Nanobody variants against archaeal elongation factor 1-beta

Target, archaeal elongation factor 1-beta: MGNVLVILRILPNSPDVDLDQLMERVKKTLPEKIVVREYKKEDMAFGLKSILVGLTMPDEEGYTETLEDKIRNVEGVEDITIENITRIL

Starting binder, a 126-residue nanobody: DVQLVESGGGLVQAGGSLRVSCAASGRTLSDYVVGWFRQAPGKEREFVAAIIFSFGSTYYADSVKGRFTISRDSAKNTVYLQMNSLKPEDTAVYYCAAVDELKISSISGDDSYAYWGQGTQVTVSS

The predicted pose of the binder on its target:
Amino acid sequence: MGNVLVILRILPNSPDVDLDQLMERVKKTLPEKIVVREYKKEDMAFGLKSILVGLTMPDEEGYTETLEDKIRNVEGVEDITIENITRIL
Amino acid sequence: DVQLVESGGGLVQAGGSLRVSCAASGRTLSDYVVGWFRQAPGKEREFVAAIIFSFGSTYYADSVKGRFTISRDSAKNTVYLQMNSLKPEDTAVYYCAAVDELKISSISGDDSYAYWGQGTQVTVSS
């Protein structure tokens, strides 16, 4: 069993959402083995910003669904999209 | 398309240090994973280290962990590999490689990388 690097995008539900505070809520909801490594804020259309997140998690069944479910239910999150999953060593 | 040129190889005594560089042209590396691989004569090409350029996250093969450091310079569109405590076993041609961070399937898999340099020779004498 190895770890994977997941790159995902979080869409906030309003331009007024404080994205750093949103990421603190995201970190708190995630299981211990899902570790946020870095994130960056990116401009979207219509003045809205999104967050591109790089995280690592076990390459095990159920972690992707857990990741998606947990993040979607965070206050201020409209949606998420998994952009890429990469096997680490 | 991105083009990669390695430099900085040479002859060095065991225990010594050397820094190799990978300069990119054609496109900025900001959306790329950049890896270093090496190939000794008669051996398979093997993973050494990688960096996700935009995030700065780094990964190392066990054989070089603690001795080698991969880094980036965004202004120069360049990735470096600082090699310390060099051993004769580190003798190889060192290649840099790159691929879009959203298209890579394995950090250590050379078949996951789309663009390759021509390599730079590192020779460690005892």

The site lies mostly on the target's β-strands. The binder's CDR2 loop sits against target L5, I7, E38, L52, G54 and I88. CDR3 touches target I7 and runs along the strand from E83 to R87, making backbone hydrogen bonds, before reaching the hydrophobic tail residues I88 and L89. Binder framework residue F47 also rests on target L89.

Numbering is sequential along each chain and follows no antibody scheme. Each variant is made from, and compared with, the parent sequence, meaning the best design so far. All structures and binding effects here are computed, and none is measured.

1. One would expect the variant with F55→Y in CDR2 and S105→T in CDR3 to bind more weakly than the parent sequence. In the parent, F55 lies against target I7, E38, L52 and G54, while the S105 backbone hydrogen-bonds to that of target R87. The variant has no reliable bound structure, and the effect of the added hydroxyl cannot be separated from that of the added methyl.

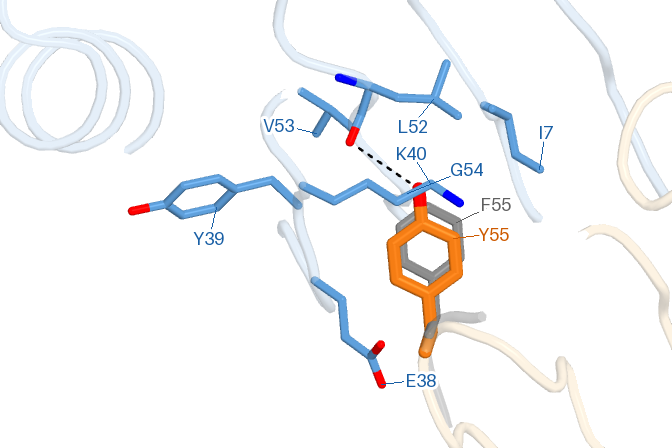
F55→Y near target I7, E38, L52 and G54, with the old side chain gray, the new one orange and target residues blue. Here and below, any dashes link polar atoms that lie close in one sampled model; some don't hold up in repeat predictions, and the text doesn't count them.

2. Given F55→R and, in CDR3, I107→Y, the variant is expected to fall far short of the parent sequence in binding. I107 normally packs against target T86 and I88 and pairs its backbone with R87. A charge now replaces the ring at 55, and a large ring replaces a compact side chain at 107. Either could be disruptive, but the modelled complex is too uncertain to tell.

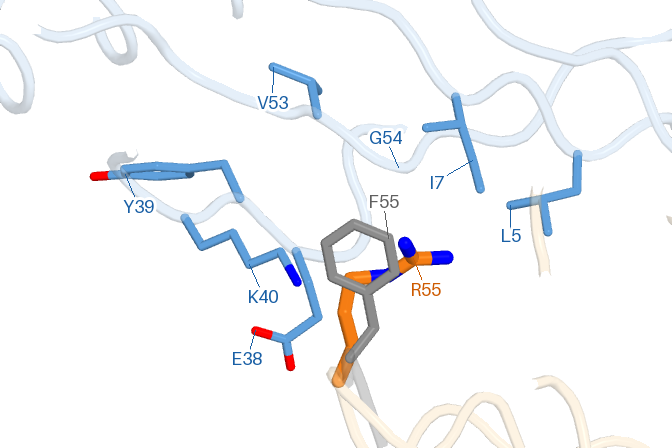
F55→R, laid onto the parent's pose, near target I7, E38, K40 and G54.

3. Predicted affinity for the L102→W variant goes down. This CDR3 leucine contacts target I7, E83 and N84, whereas the tryptophan cannot be placed with confidence. A rigid indole may be too bulky for the space beside the strand.

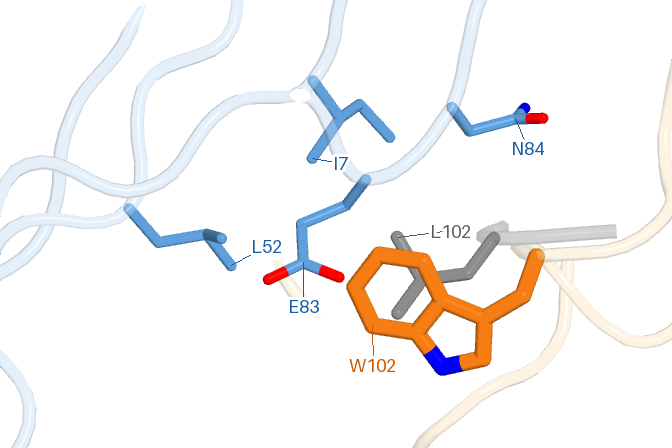
L102→W beside target I7, L52, E83 and N84.

4. With S108→I in CDR3, the binder appears in the model to bind about as tightly as before. Serine and isoleucine both lean on target L89. The extra hydrophobic surface finds no new partner, which may be why it brings no benefit, and S108 stays.

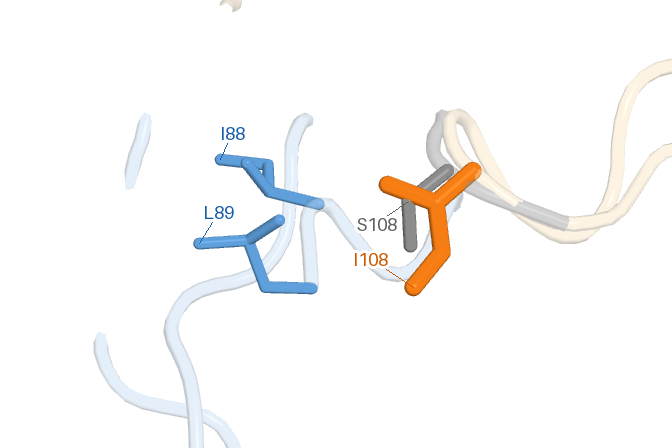
S108→I next to target I88 and L89.

5. One would expect the K103→Q variant to bind about as tightly as the parent sequence. Either side chain at this CDR3 position only grazes target N84, so the lysine's charge probably contributes little to the interface. The change is not kept.

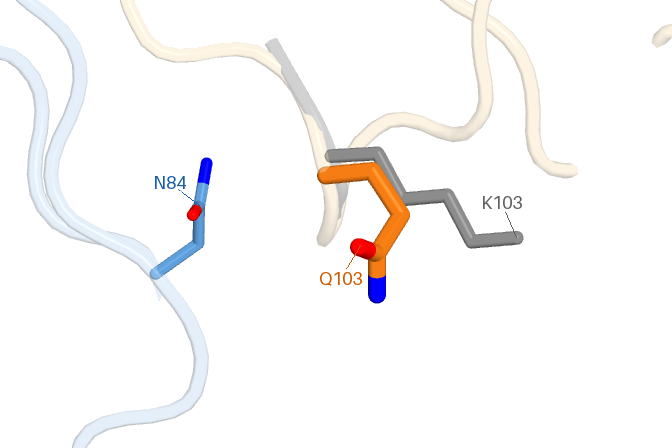
K103→Q with target N84.

6. Given S108→K, the variant is expected to roughly equal the parent sequence in binding. Lysine keeps the contact with target L89, perhaps through its methylene chain. With small polar, branched and charged residues faring alike, position 108 seems permissive, and the parent is unchanged.

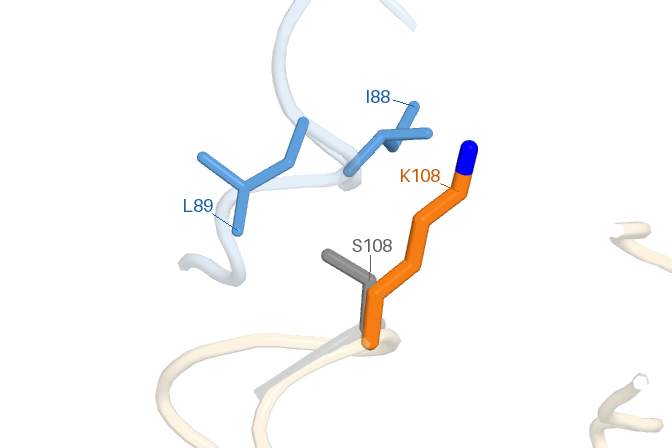
S108→K alongside target I88 and L89.

7. Predicted affinity for the I107→Y variant drops sharply. Isoleucine sits against target T86 and I88, but no dependable arrangement emerges for tyrosine, whose ring may crowd the backbone pairing with target R87. This change is enough for a large loss by itself, so variant 2 says little about arginine at 55.

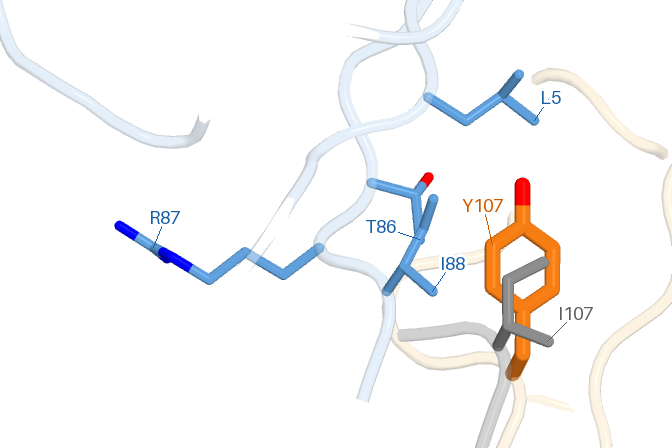
I107→Y among target L5, T86, R87 and I88.

8. With S57→T in CDR2, modelled binding appears about as tight as the parent's. Serine lies at the edge of contact with target R37 and E38, and threonine only brushes R37. The added methyl seems to have nothing useful to pack against, and serine is retained.

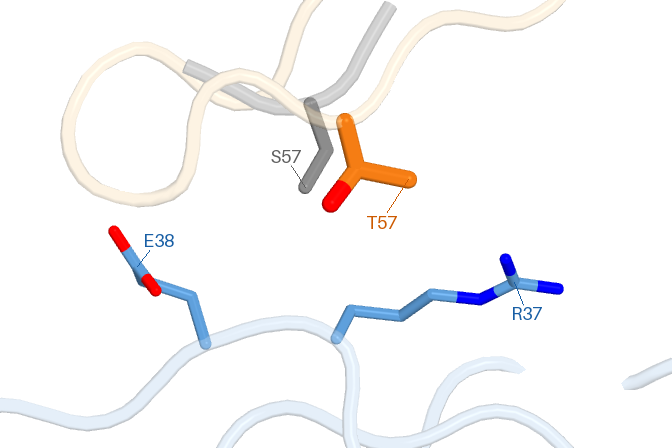
S57→T near target R37 and E38.

9. One would expect the I107→W variant to bind far more weakly than the parent sequence. The isoleucine's packing with target T86 and I88 gives way to an uncertain binding mode. Tryptophan offers ample nonpolar surface, so the result suggests that size and shape matter here.

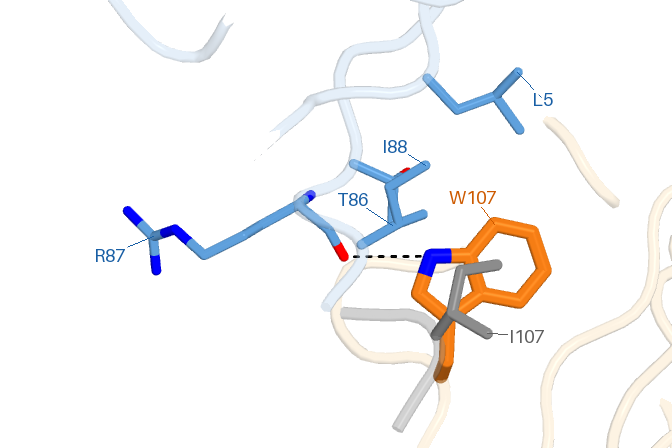
I107→W with target L5, T86, R87 and I88.

10. Given Y59→N in CDR2 and S108→R, the variant is expected to roughly match the parent sequence in binding. The Y59 ring packs against target I88, whereas asparagine hydrogen-bonds to that residue's backbone. Arginine at 108 touches target L89, as serine does. The new hydrogen bond may offset the lost ring contact, though the paired changes leave that open. Neither is carried forward.

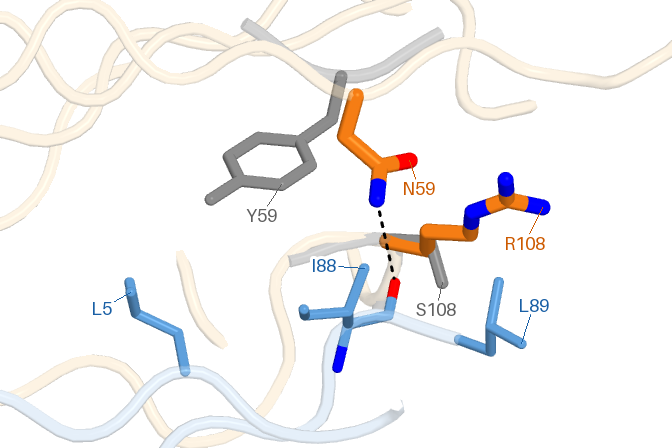
Y59→N and S108→R near target L5, I88 and L89.

11. Predicted affinity for the I107→Q variant falls steeply. Glutamine is much nearer to isoleucine in size than the aromatics are, yet it too yields no trustworthy pose. Bulk is therefore unlikely to be the whole explanation, and the surface at target T86 and I88 seems to need a side chain that is both compact and nonpolar.

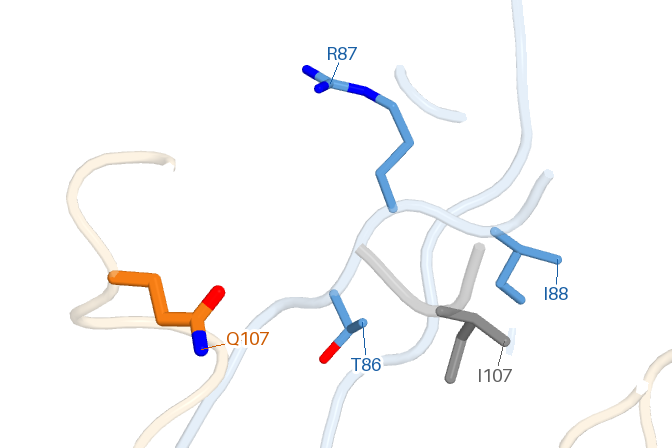
I107→Q, laid onto the parent's pose, beside target T86, R87 and I88.

12. With Y59→Q and I107→Q, the binder is predicted to bind far less tightly. Both original side chains lie against target I88, and neither amide can be located reliably. Since I107→Q alone causes a large loss, this variant gives no separate reading on glutamine at 59.

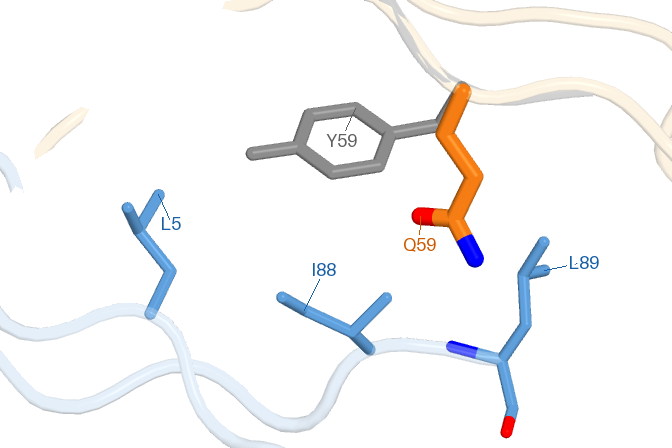
Y59→Q, superimposed on the parent's pose, near target L5, I88 and L89.

13. One would expect the variant with F55→L and L102→K to bind far more tightly than the parent sequence. Leucine at 55 keeps the contacts with target E38 and L52, gives up I7 and G54, and adds Y39. Lysine at 102 leaves target I7 and N84 but stays against E83, now forming a salt bridge with it. Binder S105 and S106 also gain backbone hydrogen bonds to target T86.

A better fit at 55 and charge pairing at 102 may help CDR3 settle along the strand, but neither change is tested alone. Both enter the parent sequence.

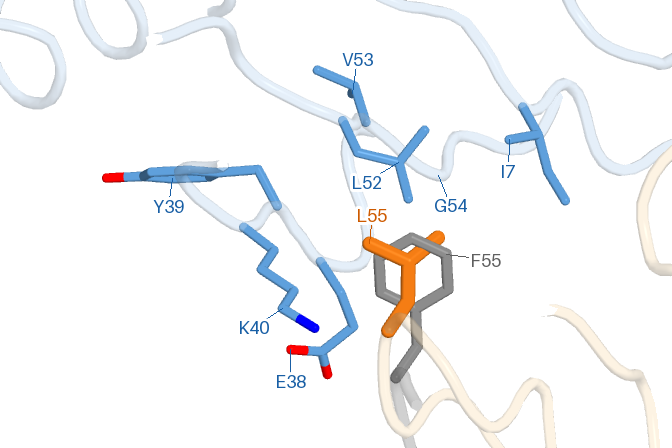
F55→L among target I7, E38, Y39, L52 and G54.

14. Given Y59→F, the variant is expected to surpass the new parent sequence in binding. In that parent, tyrosine contacts target L5 and I88, and phenylalanine keeps both while also reaching R37. Losing the hydroxyl may let the ring sit more closely against these side chains. F59 is carried forward.

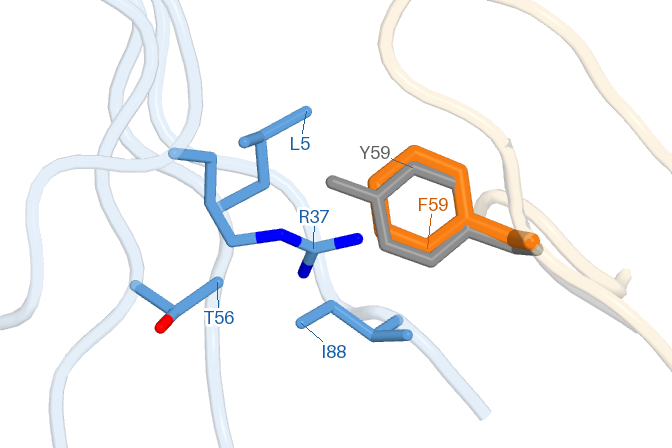
Y59→F with target L5, R37, T56 and I88.

15. Predicted affinity for the L55→E variant goes down a long way. In the current parent, L55 nestles against target E38, Y39, L52 and V53, while the glutamate variant has no well-defined pose. A carboxylate here would plausibly be repelled by target E38 and pay a cost for shedding water beside nonpolar residues.

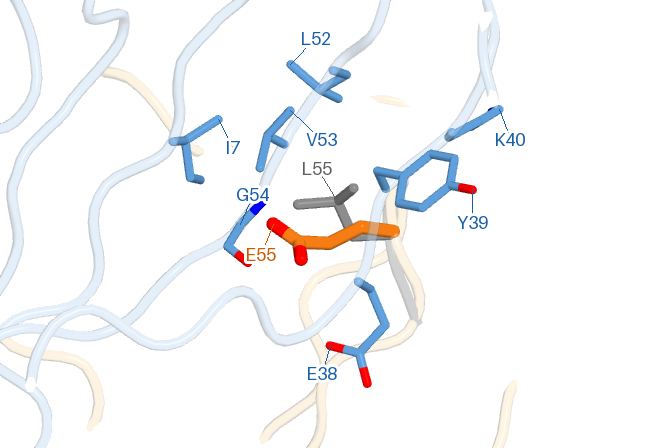
L55→E, laid onto the parent's pose, near target E38, Y39, L52 and V53.

16. With S57→E and, in CDR3, I104→V, the binder appears in the model to bind far less tightly. S57 now hydrogen-bonds to target E38 in the parent; glutamate loses that bond and lies against R37 and E38. Valine preserves the isoleucine's backbone hydrogen bonds to target N84 and T86, and its packing on T86. The lost bond and neighbouring negative charges make position 57 the likelier cause, although a cost from shortening 104 is not excluded.

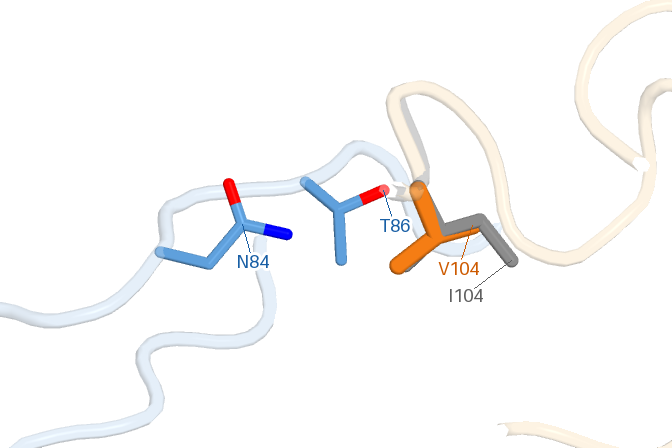
I104→V beside target N84 and T86.

17. One would expect I107→W, now made in the parent carrying L55, F59 and K102, to weaken binding greatly. Isoleucine still packs on target T86 and I88 and pairs with the R87 backbone, and tryptophan again leaves the complex unresolved. The changes elsewhere do not seem to make room for a large ring.

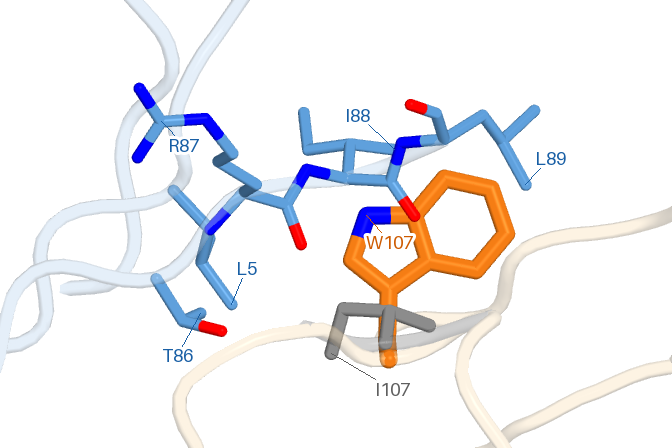
I107→W, superimposed on the parent's pose, with target L5, T86, R87, I88 and L89.

18. Given E101→Y in CDR3, the variant is expected to outdo the parent sequence in binding. Tyrosine retains the glutamate's contact with target I7 and its backbone hydrogen bond to N84. It adds packing against target L52 and E83 and a hydrogen bond to E83. Binder K102 loses its salt bridge to that glutamate, a cost apparently outweighed by the broader packing and perhaps by removing a negative charge near the acidic residue. Y101 joins the parent sequence.

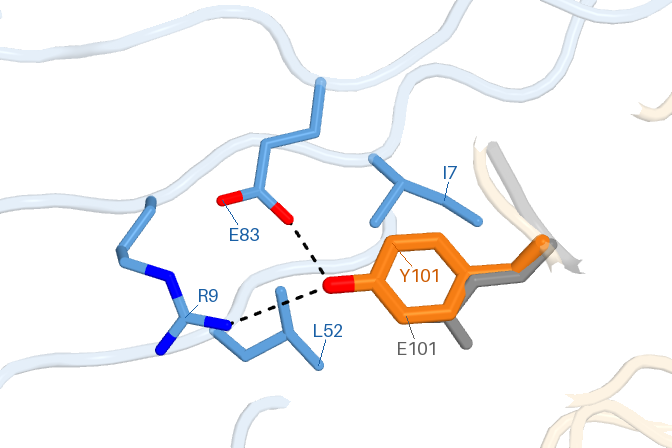
E101→Y among target I7, R9, L52 and E83.

19. Predicted affinity for the S106→Y variant stays about the same. This CDR3 position keeps its backbone hydrogen bond to target T86, and tyrosine adds packing on R87 and L89 and a hydrogen bond to the L89 backbone. Binder S108 also gains a hydrogen bond to the backbone of target I88. The contacts do not explain the lack of improvement, and S106 stays.

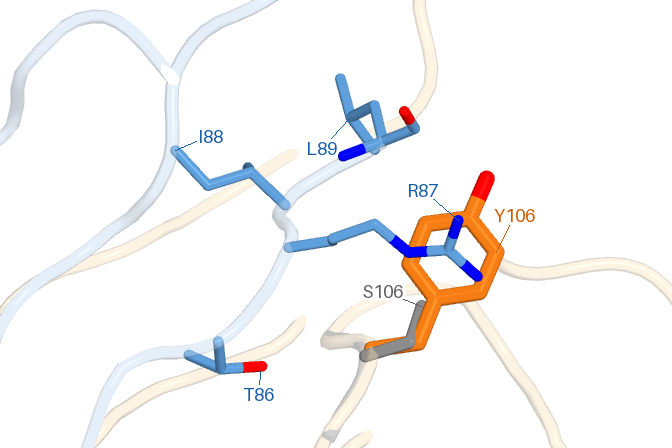
S106→Y alongside target T86, R87, I88 and L89.

The best design overall is variant 18, which carries F55→L, Y59→F, E101→Y and L102→K. It is predicted to bind far more tightly than the starting nanobody, and its interface is modelled with confidence.

Final sequence: DVQLVESGGGLVQAGGSLRVSCAASGRTLSDYVVGWFRQAPGKEREFVAAIIFSLGSTFYADSVKGRFTISRDSAKNTVYLQMNSLKPEDTAVYYCAAVDYKKISSISGDDSYAYWGQGTQVTVSS

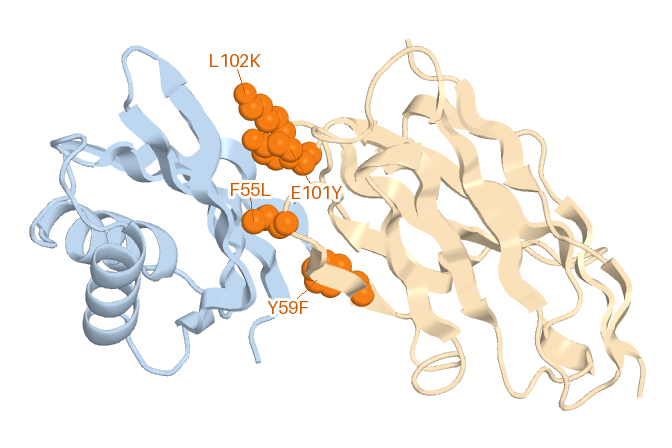
The whole final complex, with the target pale blue, the binder pale orange and the side chains that differ from the start as orange spheres.

Against this target, the predictions favor a CDR3 whose backbone follows target N84 to I88, hydrogen-bonding through binder positions 101 and 104 to 108, with well-fitted side chains alongside. Isoleucine is preferred at binder 107, against target T86 and I88. Tyrosine suits binder 101, where it spans target I7 and L52 and hydrogen-bonds to E83.

In CDR2, the predictions favor phenylalanine at 59, against target L5, R37 and I88, and probably a small hydroxyl side chain at 57, near target E38. Leucine at binder 55, on target E38, Y39 and L52, is favored together with lysine at binder 102, beside target E83. Their benefit is established only as a pair, and the lysine's salt bridge is absent from the final model. Binder F47 and I52 supply further packing on target L89 and L5, but their alternatives are untested.

The clearest things to avoid are tyrosine, tryptophan or glutamine at binder 107, glutamate at 55 and tryptophan at 102. Glutamate at 57 is suspect, though seen only with I104→V, and F55→Y with S105→T is also disfavored. Binder positions 103, 106 and 108 accept the substitutions tried with little change in predicted binding, even where the new side chain adds contacts.